# Fitting a helical minibinder to ketosteroid isomerase

How can a pair of helices cover a surface where oily side chains lie among charges and exposed backbone? This site on ketosteroid isomerase from Pseudomonadota mixes all three. Burying hydrocarbon is generally favorable, but any polar group that loses its water in the process needs a new partner.

Target sequence: MRKLLLAAAIALTTFATFSLAQPAVAAETGPAAEEQAIRGIHERMAGLVQARDAGAIKQLYAGDAVLMAPGEKAVVGNEAIGARWARQFGLQDLKFSLRTEQLIVSASGDLAHDRGTYDFAATLRQSPINDTGKYVLVWQKIDGQWKIIADIFNSDPAPAAK

Starting binder, 79 residues: NSEERERIRAQIEILQELRSEAARLLQELYREALRVIVSKDKNEGRKEAKIDALEAMIDAVREAIEILEEAIEELKKQL

The predicted pose of the binder on its target:
């Protein structure tokens, strides 16, 4: 309730006398701001999978993006990538998340290396299944929006018994 | 009765190894099921048959793991 204007307050201390644009939004264009933007997309992506929204997931990828999944030929283009996501939506109890371990934005602010882990869980008919592993995403800022241009992942082995 | 406890520990180790192998197989079955689900195979009957077989194997391996875990627990009570 009282947190509405914190970002504006930080920016306004610099430009309060001008009554001009709020540079809090514009002043957050450095590497930390770009990292925050990509992390926000991670959270949104998990929600889109939960909502089974293949059209919105497709829009996270650049039009010529490439998805490289284990045991598959590369999937080229966001239409095909979105369709691949949609084929998983027949599974019950779908859950998906990404956890960033390293995120490096280029000095120019328009390319990023994003490496981390993923968790996917669902129910196949009556059987719970899961896939956890590691990914690399390459992001490019296109027309002011971060888009995935390359997506590669592969599964971790089962936890050791003991 | 240290010879009996030594024999029981050897049995536990064998069963733990088998459980470990079953867990690896289970993860391989999960990955294969997901790969089949995302495949573009338009033959609906063939895709469904693969999923049926994979679910049956998953269920069997999960049951085997439960049996192994119960056997291990029972043997540990004898130590």
């Amino acid at each position: 309730m009282r947190k509405l204007l914190l970002a504006a307050a930080i920016a306004l201390t610099t430009f309060a006398t001008f009554s001009l644009a709020q540079p809090a939004v514009a002043a957050e264009t450095g590497p930390a701001a770009e990292e925050q933007a990509i992390r926000g997309i991670h959270e949104r992506m998990a929600g889109l999978v939960q909502a089974r929204d293949a059209g919105a997931i497709k829009q996270l990828y650049a039009g010529d993006a490439v998805l490289m999944a284990p045991g598959e030929k590369a999937v080229v283009g966001n239409e095909a990538i979105g369709a691949r996501w949609a084929r998983q939506f027949g599974l019950q109890d779908l859950k998906f998340s990404l956890r960033t371990e390293q995120l490096i934005v280029s000095a120019s602010g328009d390319l990023a290396h994003d490496r981390g882990t993923y968790d996917f869980a669902a129910t196949l008919r009556q059987s719970p299944i899961n896939d956890t592993g590691k990914y690399v995403l390459v992001w490019q800022k296109i027309d002011g929006q971060w888009k995935i241009i390359a997506d590669i992942f592969n599964s971790d082995p089962a936890p050791a018994a003991k | 009765n240290s010879e009996e406890r030594e024999r029981i520990r050897a049995q536990i180790e064998i069963l733990q190894e088998l459980r470990s192998e079953a867990a690896r197989l289970l993860q391989e079955l999960y990955r294969e099921a997901l790969r089949v689900i995302v495949s573009k195979d338009k033959n609906e009957g063939r895709k469904e048959a693969k999923i049926d077989a994979l679910e049956a194997m998953i269920d069997a391996v999960r049951e085997a793991i439960e049996i192994l875990e119960e056997a291990i627990e029972e043997l540990k009570k004898q130590l």

Every structure and binding effect described here is a computed prediction, with no laboratory measurement behind it. Each design is made from the parent, the best design so far. Target residues are labelled as such, and all others belong to the binder.

## The two helices and their hydrophobic contacts

Q: R31 rests on target S155, I51 lies against target L124, and D52 forms a salt bridge with target R125. What do R31H, I51W and D52Y do together?

A: The design scores far below the parent, and no reliable bound arrangement emerges. Lost charge pairing and the bulk of the new rings are both plausible causes.

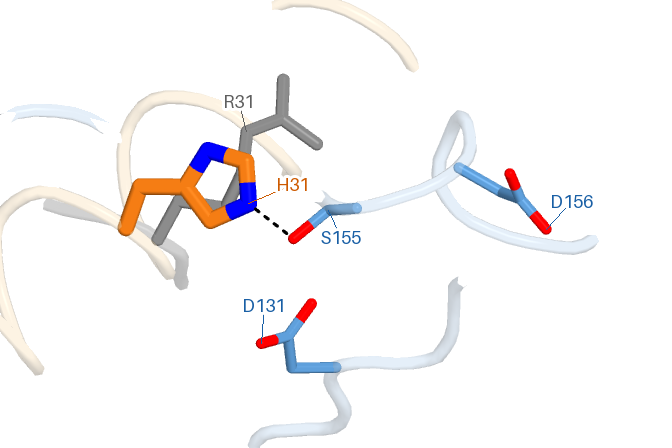
R31H is shown near target D131, S155 and D156, with the old side chain gray, the new one orange and target residues blue. These views use one predicted model apiece and draw its polar contacts as dashes; a bond that most other predictions lack is treated as absent in the text.

Q: What about R31M, V38I and I58R? R31 touches target S155, V38 meets target R84 and Q88 while its backbone bonds to target R87, and I58 grazes target L124, S127 and I129.

A: This combination ranks far lower. The binder cannot be placed with confidence, so it is only an inference that arginine is unwelcome beside the target's leucine and isoleucine.

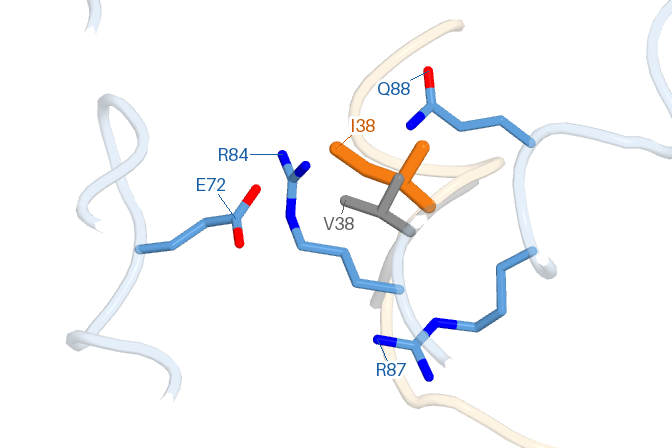
V38I is shown with target E72, R84, R87 and Q88.

Q: R19 touches target A161, E55 pairs with target R125 and hydrogen-bonds to target Q126 and S127, and I58 skims target I129. How do R19H, E55R and I58D fare?

A: They are predicted to be severely damaging, leaving no dependable model of the complex. Arginine at 55 may repel target R125, and aspartate at 58 may be costly to bury.

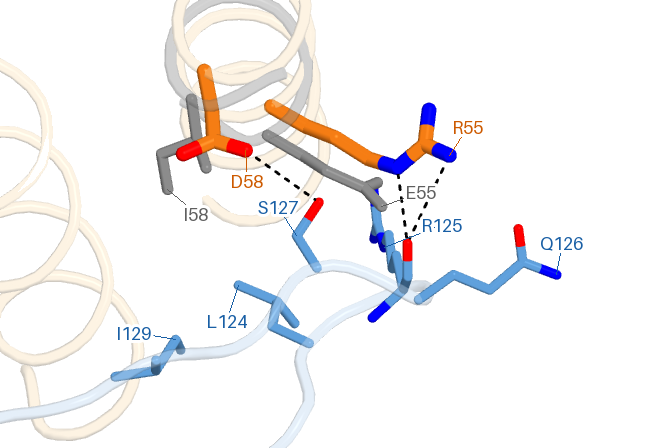
E55R and I58D appear beside target L124, R125, Q126, S127 and I129.

Q: Y30 covers target I129 and N130 and bonds to the backbone of target P128, while I37 meets target Q88 and L91. What follows from Y30T and I37V?

A: The design scores above the parent, and both substitutions carry forward. T30 keeps target I129, and V37 keeps target L91. Elsewhere, E55 settles against target L124 and I58 against target I129, although E55 loses its salt bridge and Q27 and D59 lose hydrogen bonds. The smaller side chains may let the second helix sit closer, but neither can be credited alone.

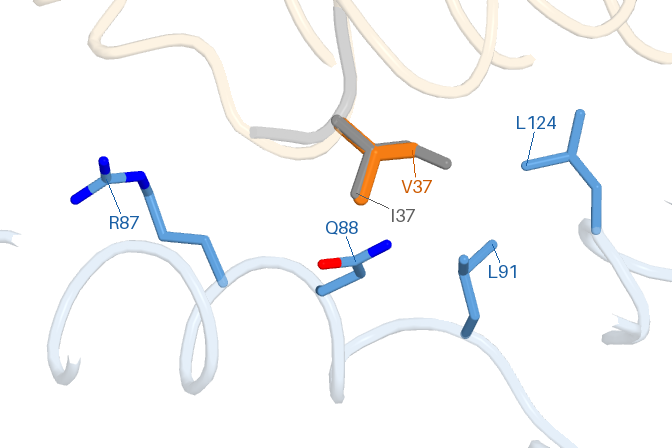
I37V is shown among target R87, Q88, L91 and L124.

Q: L34 sits against target F120, I129 and D131, R35 brushes target G71 and E72, and E48 pairs with target R125. Where do L34Q, R35Q and E48D rank?

A: They rank lower than the parent. Q34 retains only target F120, Q35 bonds to the backbone of target P70, and D48 keeps the salt bridge. I58 also loses target I129. A polar amide in a hydrophobic patch is one likely cost.

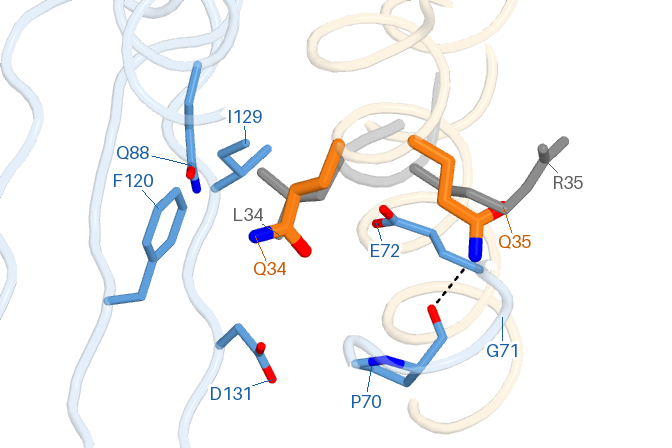
L34Q and R35Q appear with target P70, G71, F120 and I129.

Q: Suppose the substitutions are L34V, E55V and D59E. L34 occupies that same patch, E55 lies along target L124 and R125 and bonds to target S127, and D59 just reaches that serine. What changes?

A: The set is predicted to be tolerated, and the parent stays. V34 holds target F120, V55 still meets target L124 and R125, and E59 touches target S127. A new hydrogen bond from R62 to that serine may replace the one E55 supplied.

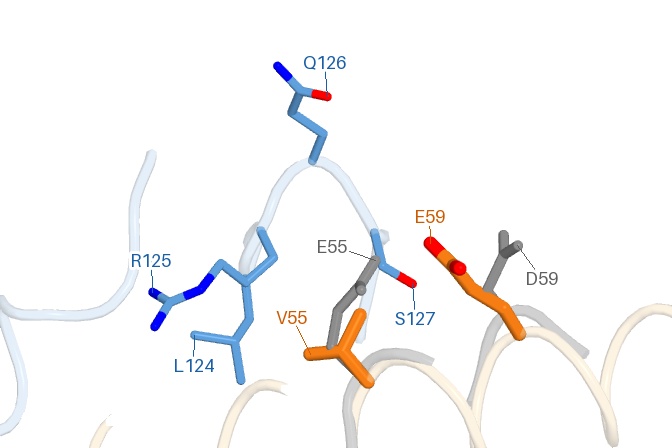
E55V and D59E are shown along target L124, R125, Q126 and S127.

Q: S20 hydrogen-bonds to the backbone of target A161, and V37 leans on target L91. What is the effect of S20L with V37D?

A: The design falls far below the parent. L20 finds no lasting partner, D37 remains against target L91, and T30 loses target I129. Pressing a carboxylate against leucine probably costs more than the new polar contacts elsewhere repay.

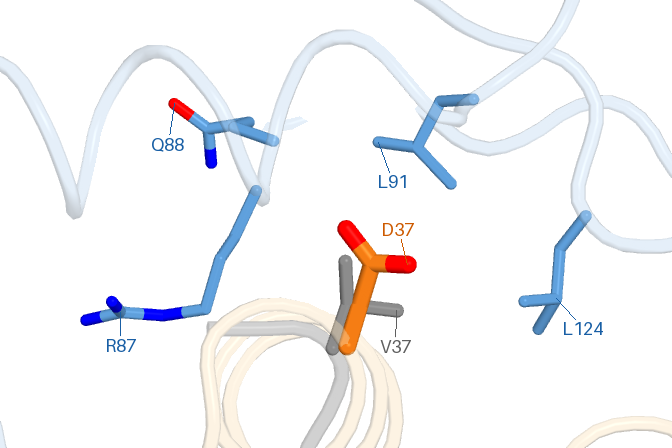
V37D is shown with target R87, Q88, L91 and L124.

Q: With L34 on target F120, and both D52 and E55 against target R125, how do L34M, D52R and E55M compare?

A: They rank far lower, with no trustworthy placement of the binder. Removing the acids and adding a positive charge beside target R125 could turn attraction into repulsion, though methionine at 34 may also contribute.

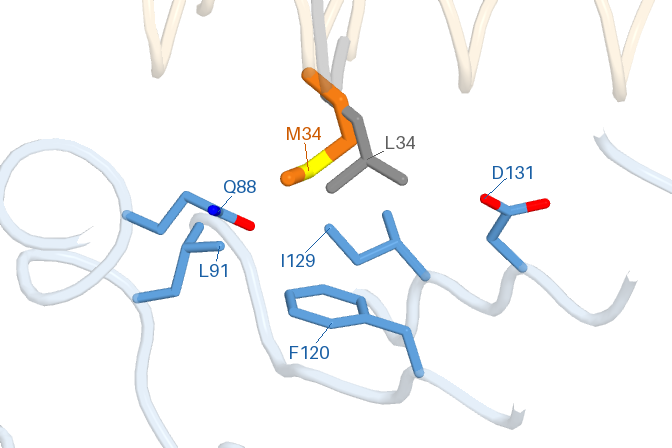
L34M appears amid target L91, F120, I129 and D131.

## The rim of the interface

Q: Q16 grazes target A161, K40 rests on target R87, and R62 lies over target P128. What comes of Q16V, K40Q and R62I?

A: The design scores level with the parent and is not kept. Each new residue makes much the same contact as the old one, suggesting that these contacts need little specific chemistry.

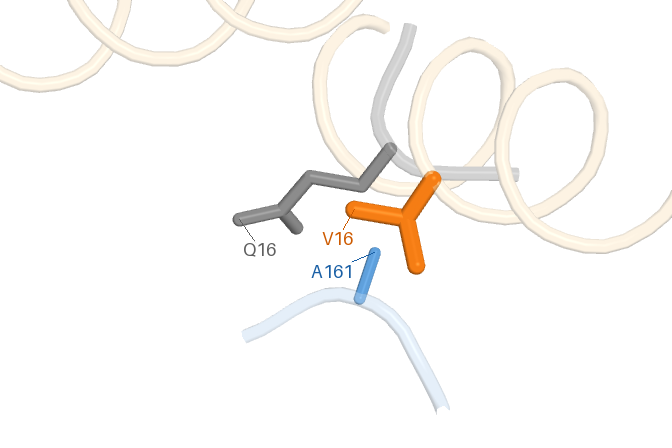
Q16V is shown beside target A161.

Q: M57 has no persistent contact with the target, and D59 only skims target S127. What should we expect from M57Q and D59K?

A: The pair is predicted to be advantageous, and this design becomes the parent. Q57 still has no steady partner, and K59 only skims the same serine. The contacts do not explain the gain.

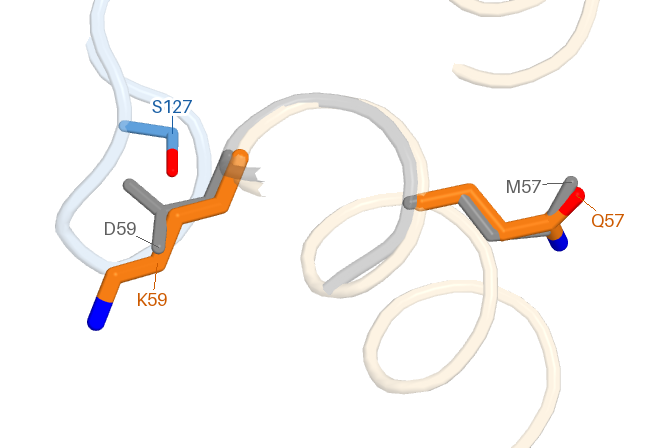
D59K and M57Q are shown with target S127.

Q: In this parent, Q16 touches target A161 and bonds to the backbone of target K162, while R62 rests on target P128. How do Q16E and R62Y fare?

A: The ranking hardly moves, so the parent stands. Y62 keeps the proline contact and bonds to its backbone, but E16 makes only glancing contact and I58 loses target I129. Gains and losses may cancel.

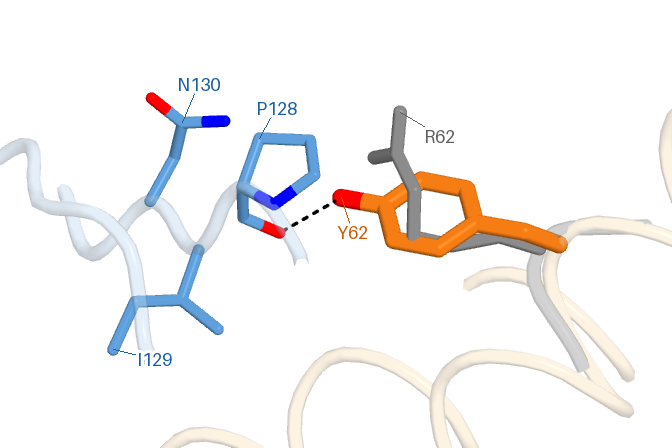
R62Y appears next to target P128, I129 and N130.

## The target's tail and the arginine contacts

Q: A23 lightly touches target A158 and P159, I51 meets target L124 and R125, and D52 pairs with that arginine. What happens with A23G, I51V and D52S?

A: The result scores below the parent. V51 keeps its neighbors, but S52 touches target R125 without a salt bridge. Contacts along the target's C-terminal tail also shift, and S20 and Q27 lose hydrogen bonds. The missing charge and glycine's weak preference for helices could both matter.

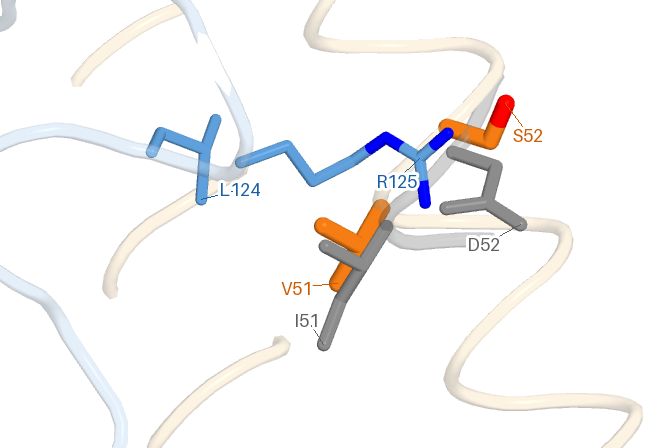
I51V and D52S are shown against target L124 and R125.

Q: S20 bonds to the backbone of target A161, and S39 scarcely reaches target R87. What do S20V and S39E bring?

A: They are predicted to be tolerated but do not carry forward. V20 rests against target A161, while E39 stays at the margin of target R87. Nonpolar contact may make up for the lost hydrogen bond.

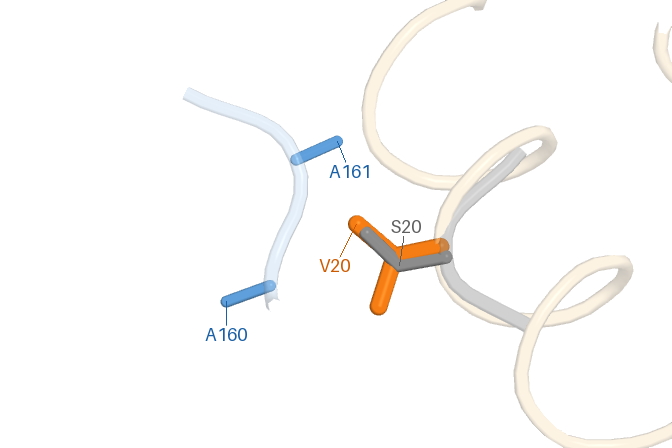
S20V is shown near target A160 and A161.

Q: A23 brushes target A158 and P159, and V38 fits against target R84 and Q88. How does the design respond to A23V and V38I?

A: It ranks lower. V23 presses on target A158 and I38 adds target E72, while R62 loses target P128. The extra bulk at 38 may shift the binder, or valine may suit the helix poorly at 23. Added contact need not mean a better fit.

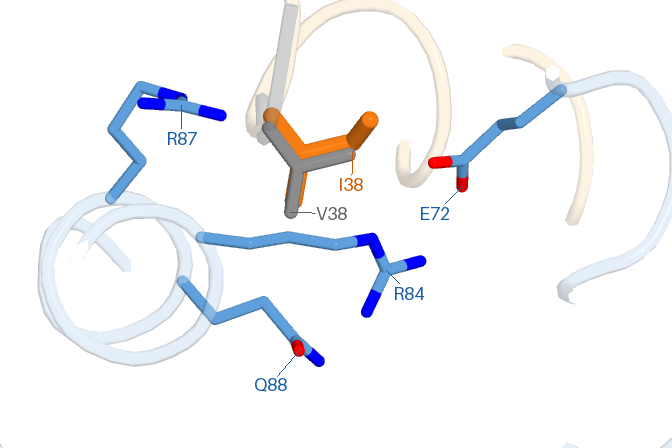
V38I appears among target E72, R84, R87 and Q88.

Q: Q27 bonds to the backbone of target D156 and A158, A33 grazes target L124, and D52 pairs with target R125. What about Q27F, A33G and D52N?

A: These are predicted to be strongly damaging. F27 spreads along target S155 through A158 without the hydrogen bonds, G33 loses contact, and N52 offers target R125 only a neutral hydrogen bond. Q16 and S20 also lose contacts with target A161. Weaker polar pairing on both helices is a plausible explanation.

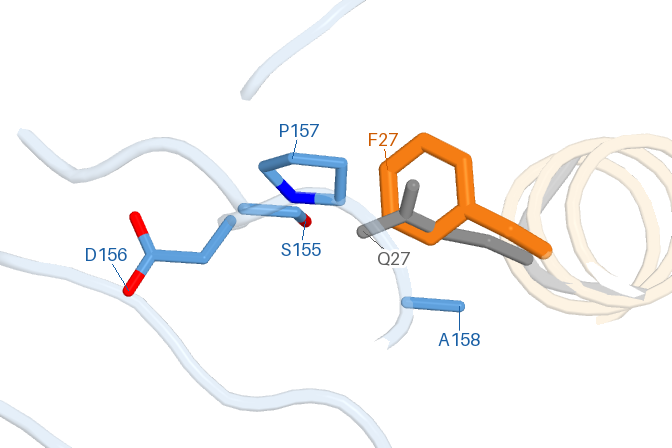
Q27F is shown along target S155, D156, P157 and A158.

Q: E13 has no regular target partner, and A23 sits at the edge of target A158 and P159. Where do E13D and A23L land?

A: They score about even with the parent, which is retained. D13 remains unengaged, and L23 touches as lightly as alanine does. Position 23 apparently has room for a larger side chain.

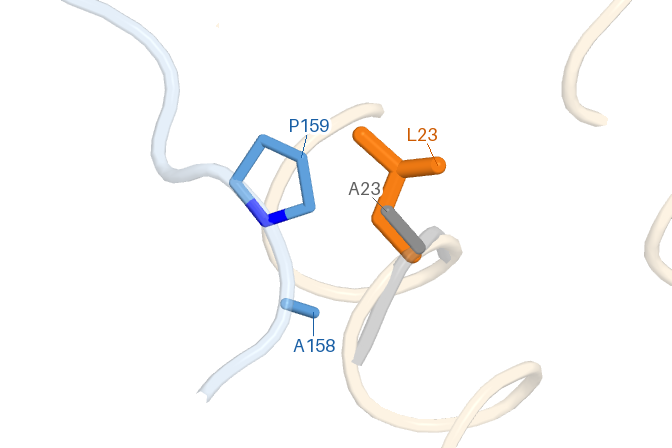
A23L appears beside target A158 and P159.

Q: R31 now only brushes target S155, A33 grazes target L124, and E48 forms a salt bridge with target R125. What results from R31Y, A33I and E48Y?

A: The design ranks far lower. Y31 reaches target P70, D131 and F153 and bonds to target R84, while I33 makes little contact. Y48 touches target R125 without pairing charges, and Q16, R19 and S20 lose contacts with target A161. Those losses may outweigh everything the ring at 31 adds.

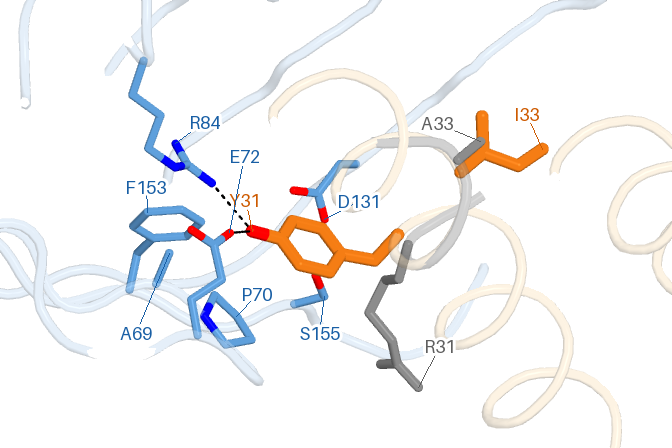
R31Y and A33I are shown with target P70, R84, D131 and F153.

Q: R19 lies on target A161, S20 bonds to that residue's backbone, and K40 rests on target R87. How do R19H, S20N and K40D compare?

A: The design scores above the parent and replaces it. H19 and N20 both bond to the backbone of target A161, and N20 also touches target A160. D40 hardly reaches target R87, but the S39 backbone now bonds to it, and K76 bonds to the backbone of target K162. Better pairing with the tail and less positive charge near target R87 may both help.

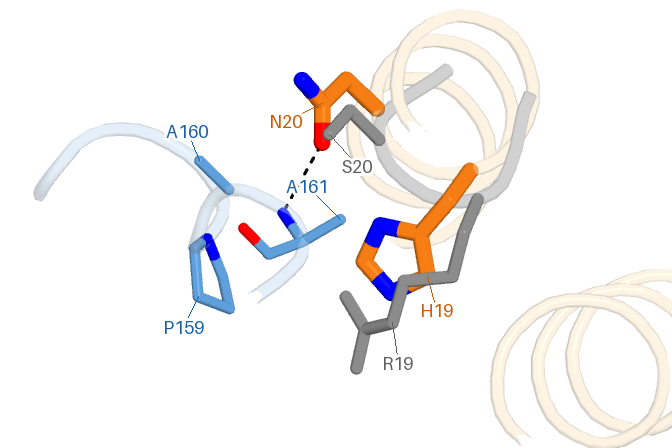
S20N and R19H appear with target P159, A160 and A161.

## The whole interface

This last design is the best overall and ranks far higher than the start, with a confidently predicted interface. It carries R19H, S20N, Y30T, I37V, K40D, M57Q and D59K.

Final sequence: NSEERERIRAQIEILQELHNEAARLLQELTREALRVVVSDDKNEGRKEAKIDALEAQIKAVREAIEILEEAIEELKKQL

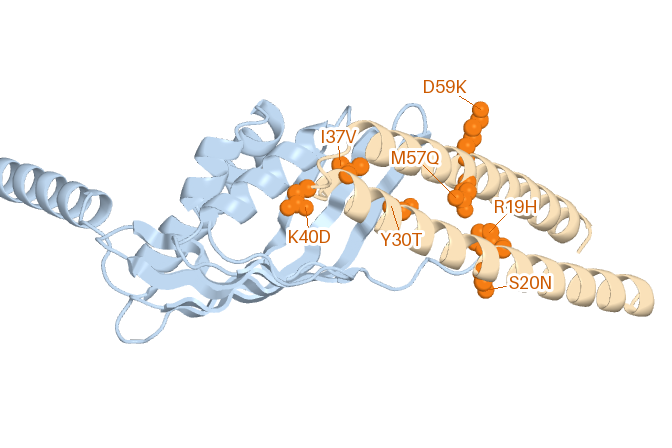
The final complex shows the target in pale blue and the binder in pale orange, with side chains that differ from the start as orange spheres.

What does this target want? Because the substitutions come in groups, each preference is an inference. The predictions favor modest, uncharged side chains in the center: T30 and L34 over target I129 and F120, V37 on target L91, and V38 against target R84 and Q88. On the second helix, hydrophobic I51 and I58 cover target L124 and I129.

Around that center, they favor acids at 48 and 52 for target R125, and hydrogen-bonding side chains at 19, 20 and 27 for the backbone of the target's tail. R31 ends up paired with target D131, and every design that replaces it ranks far lower. Q57 and K59 are favored together without a clear structural reason, while positions 16, 39 and 62 accept other chemistry.

The predictions argue against charge at 37 or 58, a polar residue at 34, extra bulk at 38, aromatic rings in place of the polar residues at 27 and 31, and the loss of the acid at either 48 or 52.